# Fitting a helical minibinder to D-ribose pyranase

This site on D-ribose pyranase from Blautia mixes aromatic and aliphatic side chains with acidic ones across strands, helices and loops. A binder must cover the oily surface without stranding the charges beside it. All structures and binding outcomes here were computed, not measured.

Target sequence: MRKTGLLNTAIIKEISAIGHTQYLIIGDAGLPIPKDTLLIDLALKSGVPSFLETAEAVLDEMVVEHCYLADEIKEKNKKLNTEIGKLTENIACDYIMHEELKKMSEYARVIIRTGETSPFANIVLVAGVNF

Starting binder, 88 residues with two helices facing the site: GLSREERLEEEIEETHEEIQEAWEEQFAEMQELKEEYYERLEEEGLSGKDIERIKRETKRQKEKLRKENRKEMRKLHRRLKKLRRALQ

A model of the two together, with the target as the first chain:
Amino acid sequence: MRKTGLLNTAIIKEISAIGHTQYLIIGDAGLPIPKDTLLIDLALKSGVPSFLETAEAVLDEMVVEHCYLADEIKEKNKKLNTEIGKLTENIACDYIMHEELKKMSEYARVIIRTGETSPFANIVLVAGVNF
Amino acid sequence: GLSREERLEEEIEETHEEIQEAWEEQFAEMQELKEEYYERLEEEGLSGKDIERIKRETKRQKEKLRKENRKEMRKLHRRLKKLRRALQ
Repeated sequence: MRKTGLLNTAIIKEISAIGHTQYLIIGDAGLPIPKDTLLIDLALKSGVPSFLETAEAVLDEMVVEHCYLADEIKEKNKKLNTEIGKLTENIACDYIMHEELKKMSEYARVIIRTGETSPFANIVLVAGVNF
Repeated sequence: GLSREERLEEEIEETHEEIQEAWEEQFAEMQELKEEYYERLEEEGLSGKDIERIKRETKRQKEKLRKENRKEMRKLHRRLKKLRRALQ
């Protein structure tokens, strides 16, 4: 019996299957989705689900060794940058240009799209190891 | 020859290739470490102390590899930022 929290079976499947050093992306509603990348589209309507609630649910279930955020979030979305920083405070995190994050999306194991409408609300979660 | 802009664009593309190669290499290195770890645990005649030693050694190797990989990625991304600024 699973605890409360993440219920989405498609996401649970991908988290269970993702190999160490592979990564997934949780993105805002505007993130371009590459044609060959698996998409789990959670976007229901503007703002729903939020980036933060989605990230929290995934982080509760996934072993993450490293994360990436866009540099632009620091100036263009300061409030969200602060909040995601709290969720990832025990994970090594680096900031890269948003253009590089979009390039990484071409090689992501899966992209989880939220309804988040604030800018630069995207995070790369690099899978950790359990051995 | 290549113009200044063309040289910068070529370096950016080369750096993107290096980043992709680094991800592939990091994945392969960690896979090798995982395989070595389980092969060592399957050896005959291991004591509990031997198992504990193997776990400690593997943990140190994992930490070293992660640290080196993060350093390499940071260097490549800093280089990209520098190249893109020069192109502006």

Each variant was built on, and compared with, the best design so far, called the template. Mutations always refer to the binder.

## F27Y + R74E

F27 grazed the target's H20 and T21, while R74 formed a salt bridge with its D94. The variant was predicted to weaken binding greatly and had no reliable pose. Glutamate facing aspartate could be repulsive, although the two mutations were not separated.

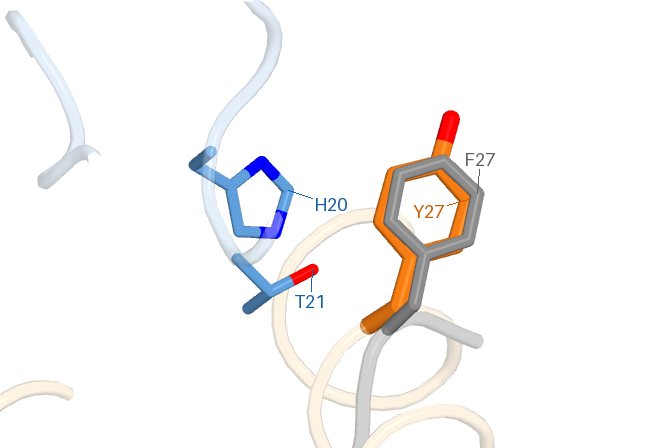
F27Y near target H20 and T21, with the old side chain gray, the new one orange and target residues blue. Only one of the repeated predictions is pictured each time, with dashes for its possible hydrogen bonds; the text goes by what most predictions agree on, which may be fewer bonds.

## Q31N

Q31 hydrogen-bonded to the target's H20. Shortening it left predicted binding about the same, and the template stayed. N31 only brushed that histidine, suggesting the bond was dispensable.

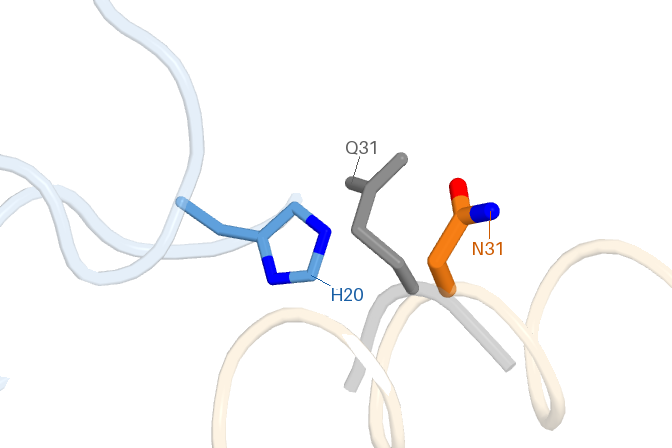
Q31N near target H20.

## K62P + R70L

K62 lay against the target's V129 and F131 and hydrogen-bonded to the F131 backbone, while R70 touched target H66. This was a far poorer predicted binder, with no dependable placement. Proline cannot donate that bond and may have distorted the second helix, but R70L could also have contributed.

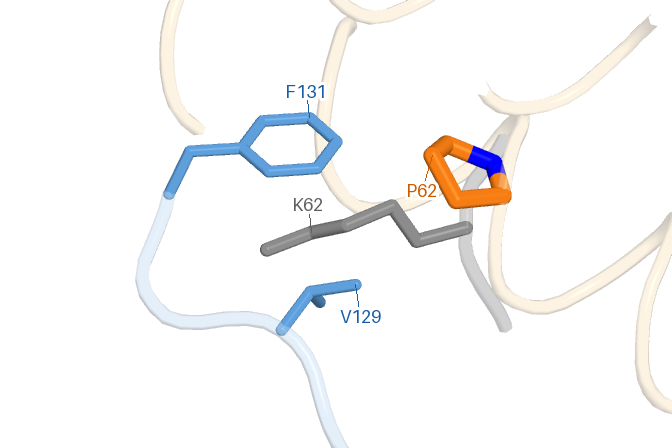
K62P overlaid on the template's pose, with target V129 and F131.

## H16E + Q31M

H16 hydrogen-bonded to the target's E100 and rested against its K103, and Q31 bonded to target H20. The pair came out far behind in the prediction, without a trustworthy pose. Since Q31's bond had seemed expendable, placing an acid beside E100 is the likelier cause.

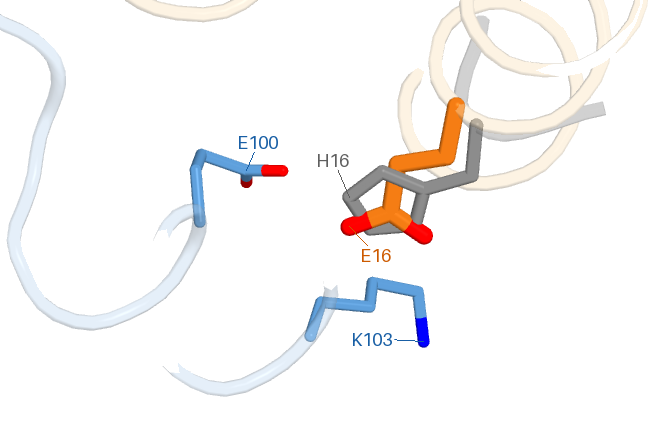
H16E overlaid on the template's pose, with target E100 and K103.

## W23F

W23, in the first helix, packed against the target's Y23, Y68, M104 and V126. Phenylalanine was predicted to improve binding greatly, and this variant became the template.

F23 gave up Y68, kept the other three and added packing and a backbone hydrogen bond with target T21. Binder Q20 now bonded to target Y23, and binder E13 paired with target K103. The smaller ring probably let the helix settle better while still covering the hydrophobic patch.

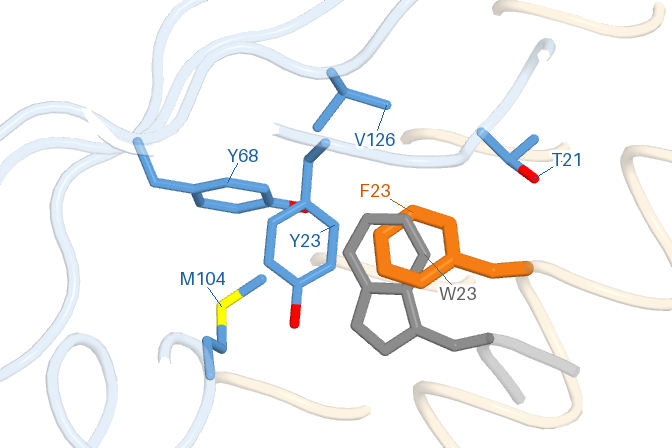
W23F among target T21, Y23, Y68, M104 and V126.

## E24Q + H77F

E24 had no persistent target contact, and H77 touched the target's Y68 and I96. Together the mutations were predicted to strengthen binding, and both were carried forward. Q24 still made no steady contact, while F77 also reached target E100 and M104. Broader packing might have helped, as might removing a negative charge near an acidic site.

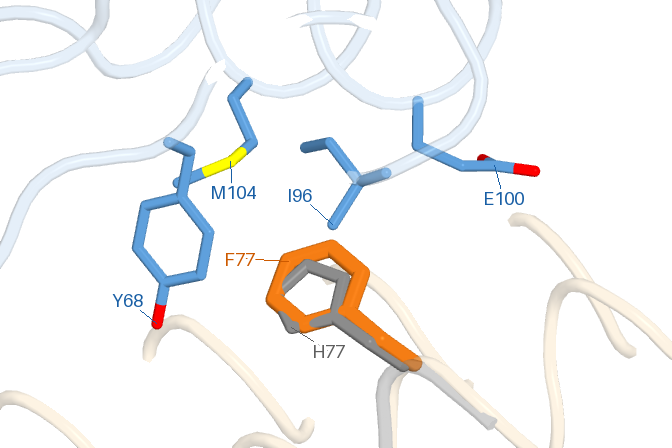
H77F among target Y68, I96, E100 and M104.

## F77Q

F77 contacted the target's Y68, I96, E100 and M104. Glutamine made little difference to predicted binding, so the template was retained. Q77 touched only I96, which suggests that the ring's extra contacts did not by themselves explain the preceding gain.

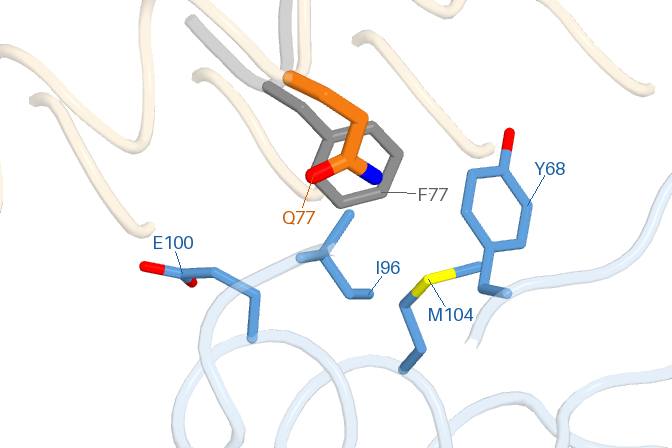
F77Q among target Y68, I96, E100 and M104.

## K34M + R74H

K34 leaned on the target's F131, and R74 paired with its D94. The combination was predicted to impair binding severely, leaving no credible pose. Both mutations removed positive charge, and a short, mostly neutral histidine would struggle to replace the salt bridge. Either could have been responsible.

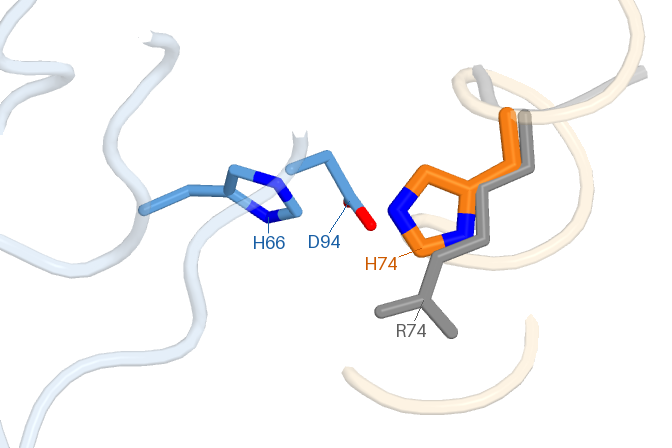
R74H overlaid on the template's pose, with target H66 and D94.

## K62H

K62 packed against the target's F131 and bonded to its backbone. Histidine gave a much poorer predicted binder. H62 still touched F131 but bonded to target H20 and E65 instead, while binder F23 lost target T21 and V126. The new bonds may have pulled the binder out of its better fit.

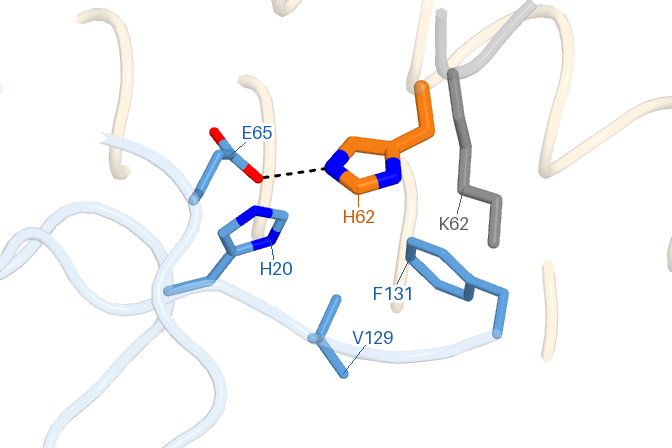
K62H near target H20, E65, V129 and F131.

## F23L + K34V

F23 covered the target's T21, Y23, M104 and V126, and K34 touched its F131. This variant came out far behind in the prediction. V34 still met F131, but L23 kept only target Y23. Leucine was probably too small to span the patch, though valine may have shared the blame.

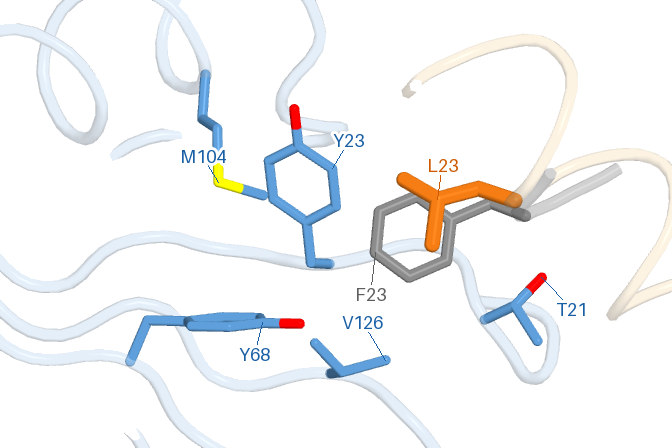
F23L among target T21, Y23, Y68, M104 and V126.

## E17D + F23Q

E17 just reached the target's Y107, while F23 occupied the hydrophobic patch. The pair was predicted to weaken binding sharply. D17 had no steady contact, and Q23 merely skimmed target T21, Y23 and M104. Replacing an aromatic face with a polar amide was the likelier cost.

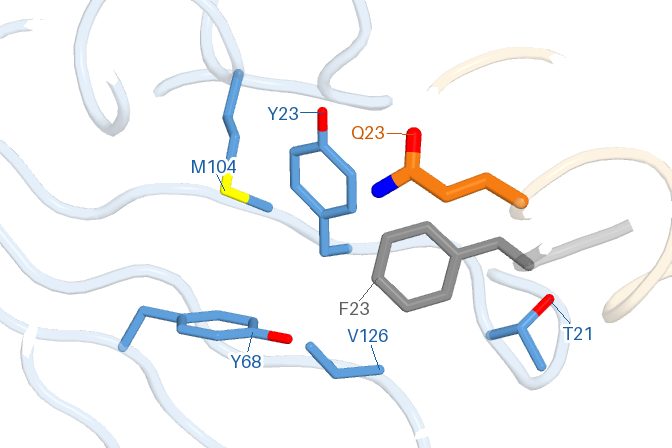
F23Q among target T21, Y23, Y68, M104 and V126.

## Q26H + F27Y

Q26 lightly touched the target's H20 and T21, and F27 packed against that histidine. The variant was a better predicted binder and became the template.

H26 packed against both residues and hydrogen-bonded to target H20 and E65, while Y27 kept the old ring's contact. Imidazole offers both a flat surface and polar nitrogens, so H26 plausibly drove the gain, though it was never tested alone. Tyrosine's acceptance here also pointed to R74E as the first variant's problem.

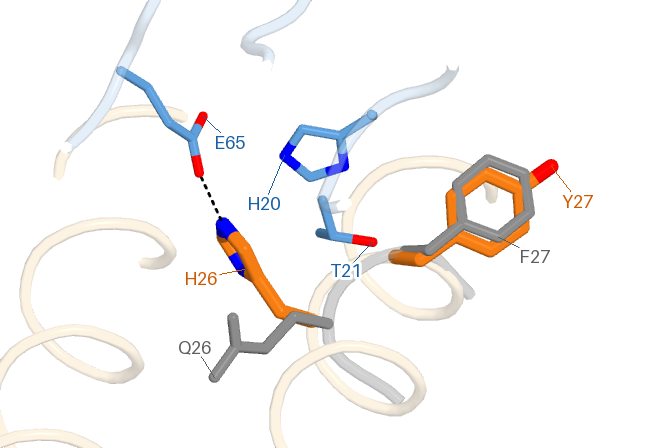
Q26H + F27Y near target H20, T21 and E65.

## Y27R + K62Q

Y27 rested on the target's H20, and K62 bonded to its F131 backbone. Predicted binding was essentially unchanged, and neither mutation was kept. R27 touched target G19 and T21 and bonded to the H20 backbone, while Q62 kept only the F131 packing. Lysine's bond was apparently replaceable, perhaps because glutamine is also flexible or because R27 compensated.

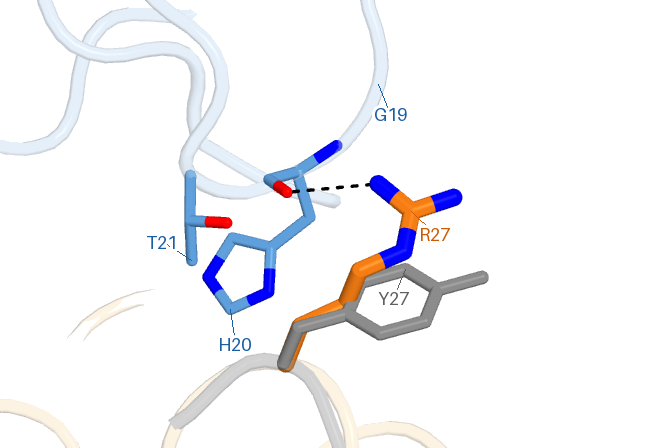
Y27R near target G19, H20 and T21.

## F77K

F77 sat against the target's Y68, I96, E100 and M104. Lysine was predicted to impair binding drastically, and no convincing pose emerged. Because neutral glutamine had been tolerated, burying a charge in this largely nonpolar spot was the probable penalty, despite the nearby E100.

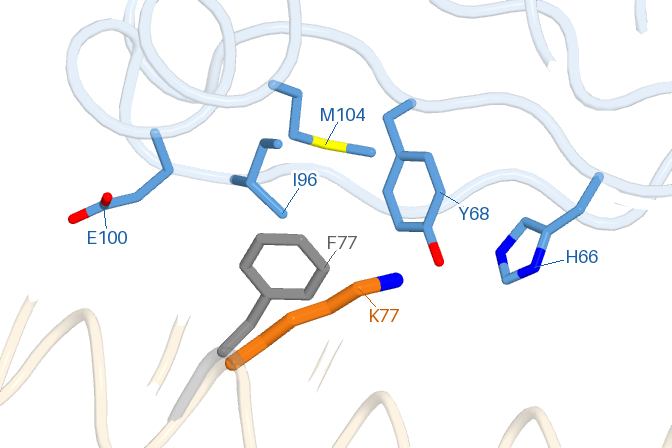
F77K overlaid on the template's pose, with target H66, Y68, I96, E100 and M104.

## M30H + R66H

M30 contacted the target's H20, V129 and F131, and R66 formed a salt bridge with its E65. The variant came out behind in the prediction. H30 lost F131, and the binder's new H66 traded the salt bridge for packing on E65 and a hydrogen bond to the target's own H66. Binder H26 also released target H20. These losses seemingly outweighed a new salt bridge from binder R70 to target D94.

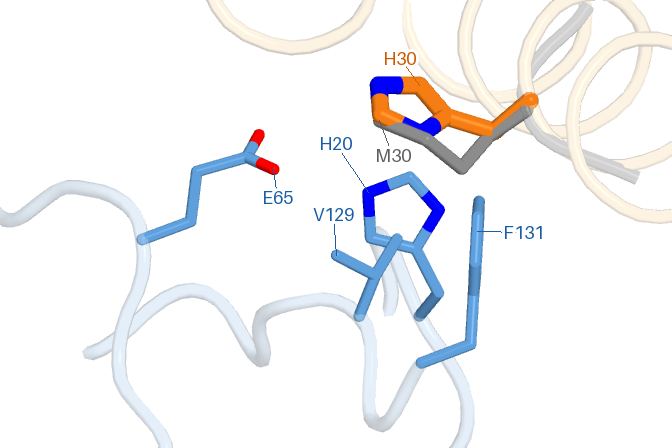
M30H near target H20, E65, V129 and F131.

## L80F

L80 touched the target's E100. Phenylalanine was predicted to weaken binding. F80 added target M97 and E99, but binder R84 lost its salt bridge to E100, suggesting that the ring crowded out a more valuable interaction.

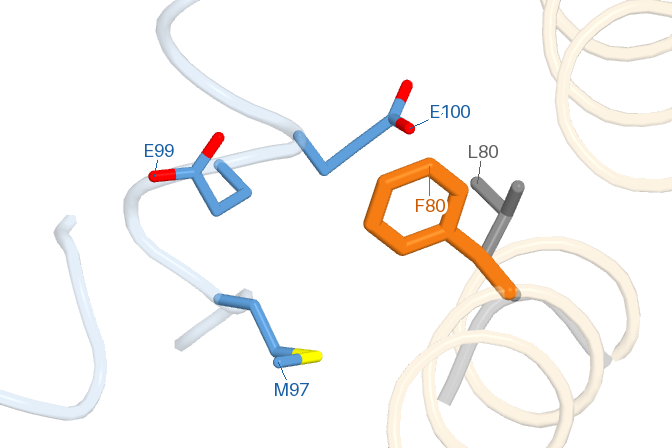
L80F near target M97, E99 and E100.

## E17S + K34N

E17 grazed the target's Y107, and K34 lay along its F131. This was a poorer predicted binder. Neither new residue held a steady contact, and binder M30 lost target V129 and F131. Asparagine probably lacked the reach to help enclose that ring, although E17S was not tested separately.

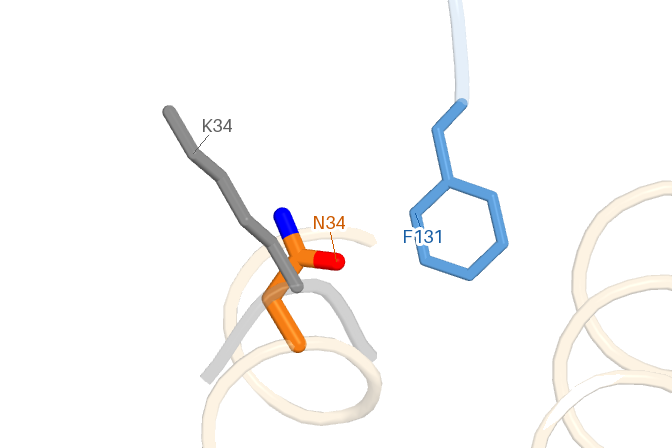
K34N near target F131.

## The resulting design

The best design carried W23F + E24Q + Q26H + F27Y + H77F. It was a far better predicted binder than the start, with a confidently modelled interface.

Final sequence: GLSREERLEEEIEETHEEIQEAFQEHYAEMQELKEEYYERLEEEGLSGKDIERIKRETKRQKEKLRKENRKEMRKLFRRLKKLRRALQ

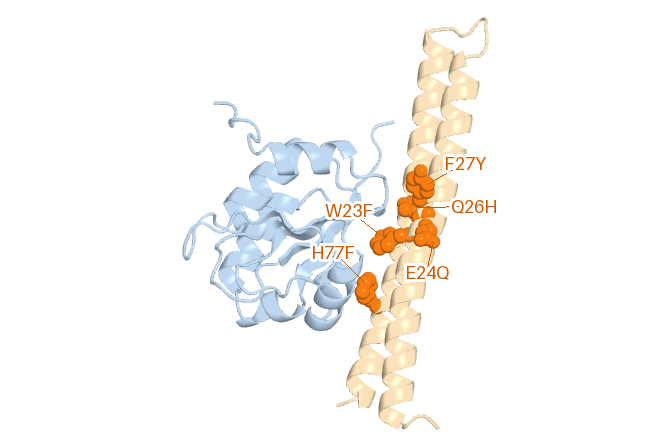
The final complex, with the target pale blue, the binder pale orange and side chains changed from the start as orange spheres.

## What the predictions favor at this site

The clearest preference was for phenylalanine at binder position 23, covering target T21, Y23, M104 and V126. Tryptophan fared much worse, as did paired variants carrying leucine or glutamine. Nearby, the predictions favored H26 bridging target H20 and E65, alongside Y27.

Target F131 was enclosed by binder M30, L33, K34, Y37, Y38, T58 and K62. The predictions favored long, flexible side chains at 30, 34 and 62, though only K62H was tested alone. Every variant altering K34 fell behind, and histidine and proline look best avoided at 62.

The best model met the target's acids with binder R66, R74, K81 and R84, paired with E65, D94, D71 and E100 respectively. The predictions favored preserving such bridges, keeping position 77 uncharged and leaving leucine at 80. They argued against acids at 16 or 74, and against adding bulk that displaces a salt bridge.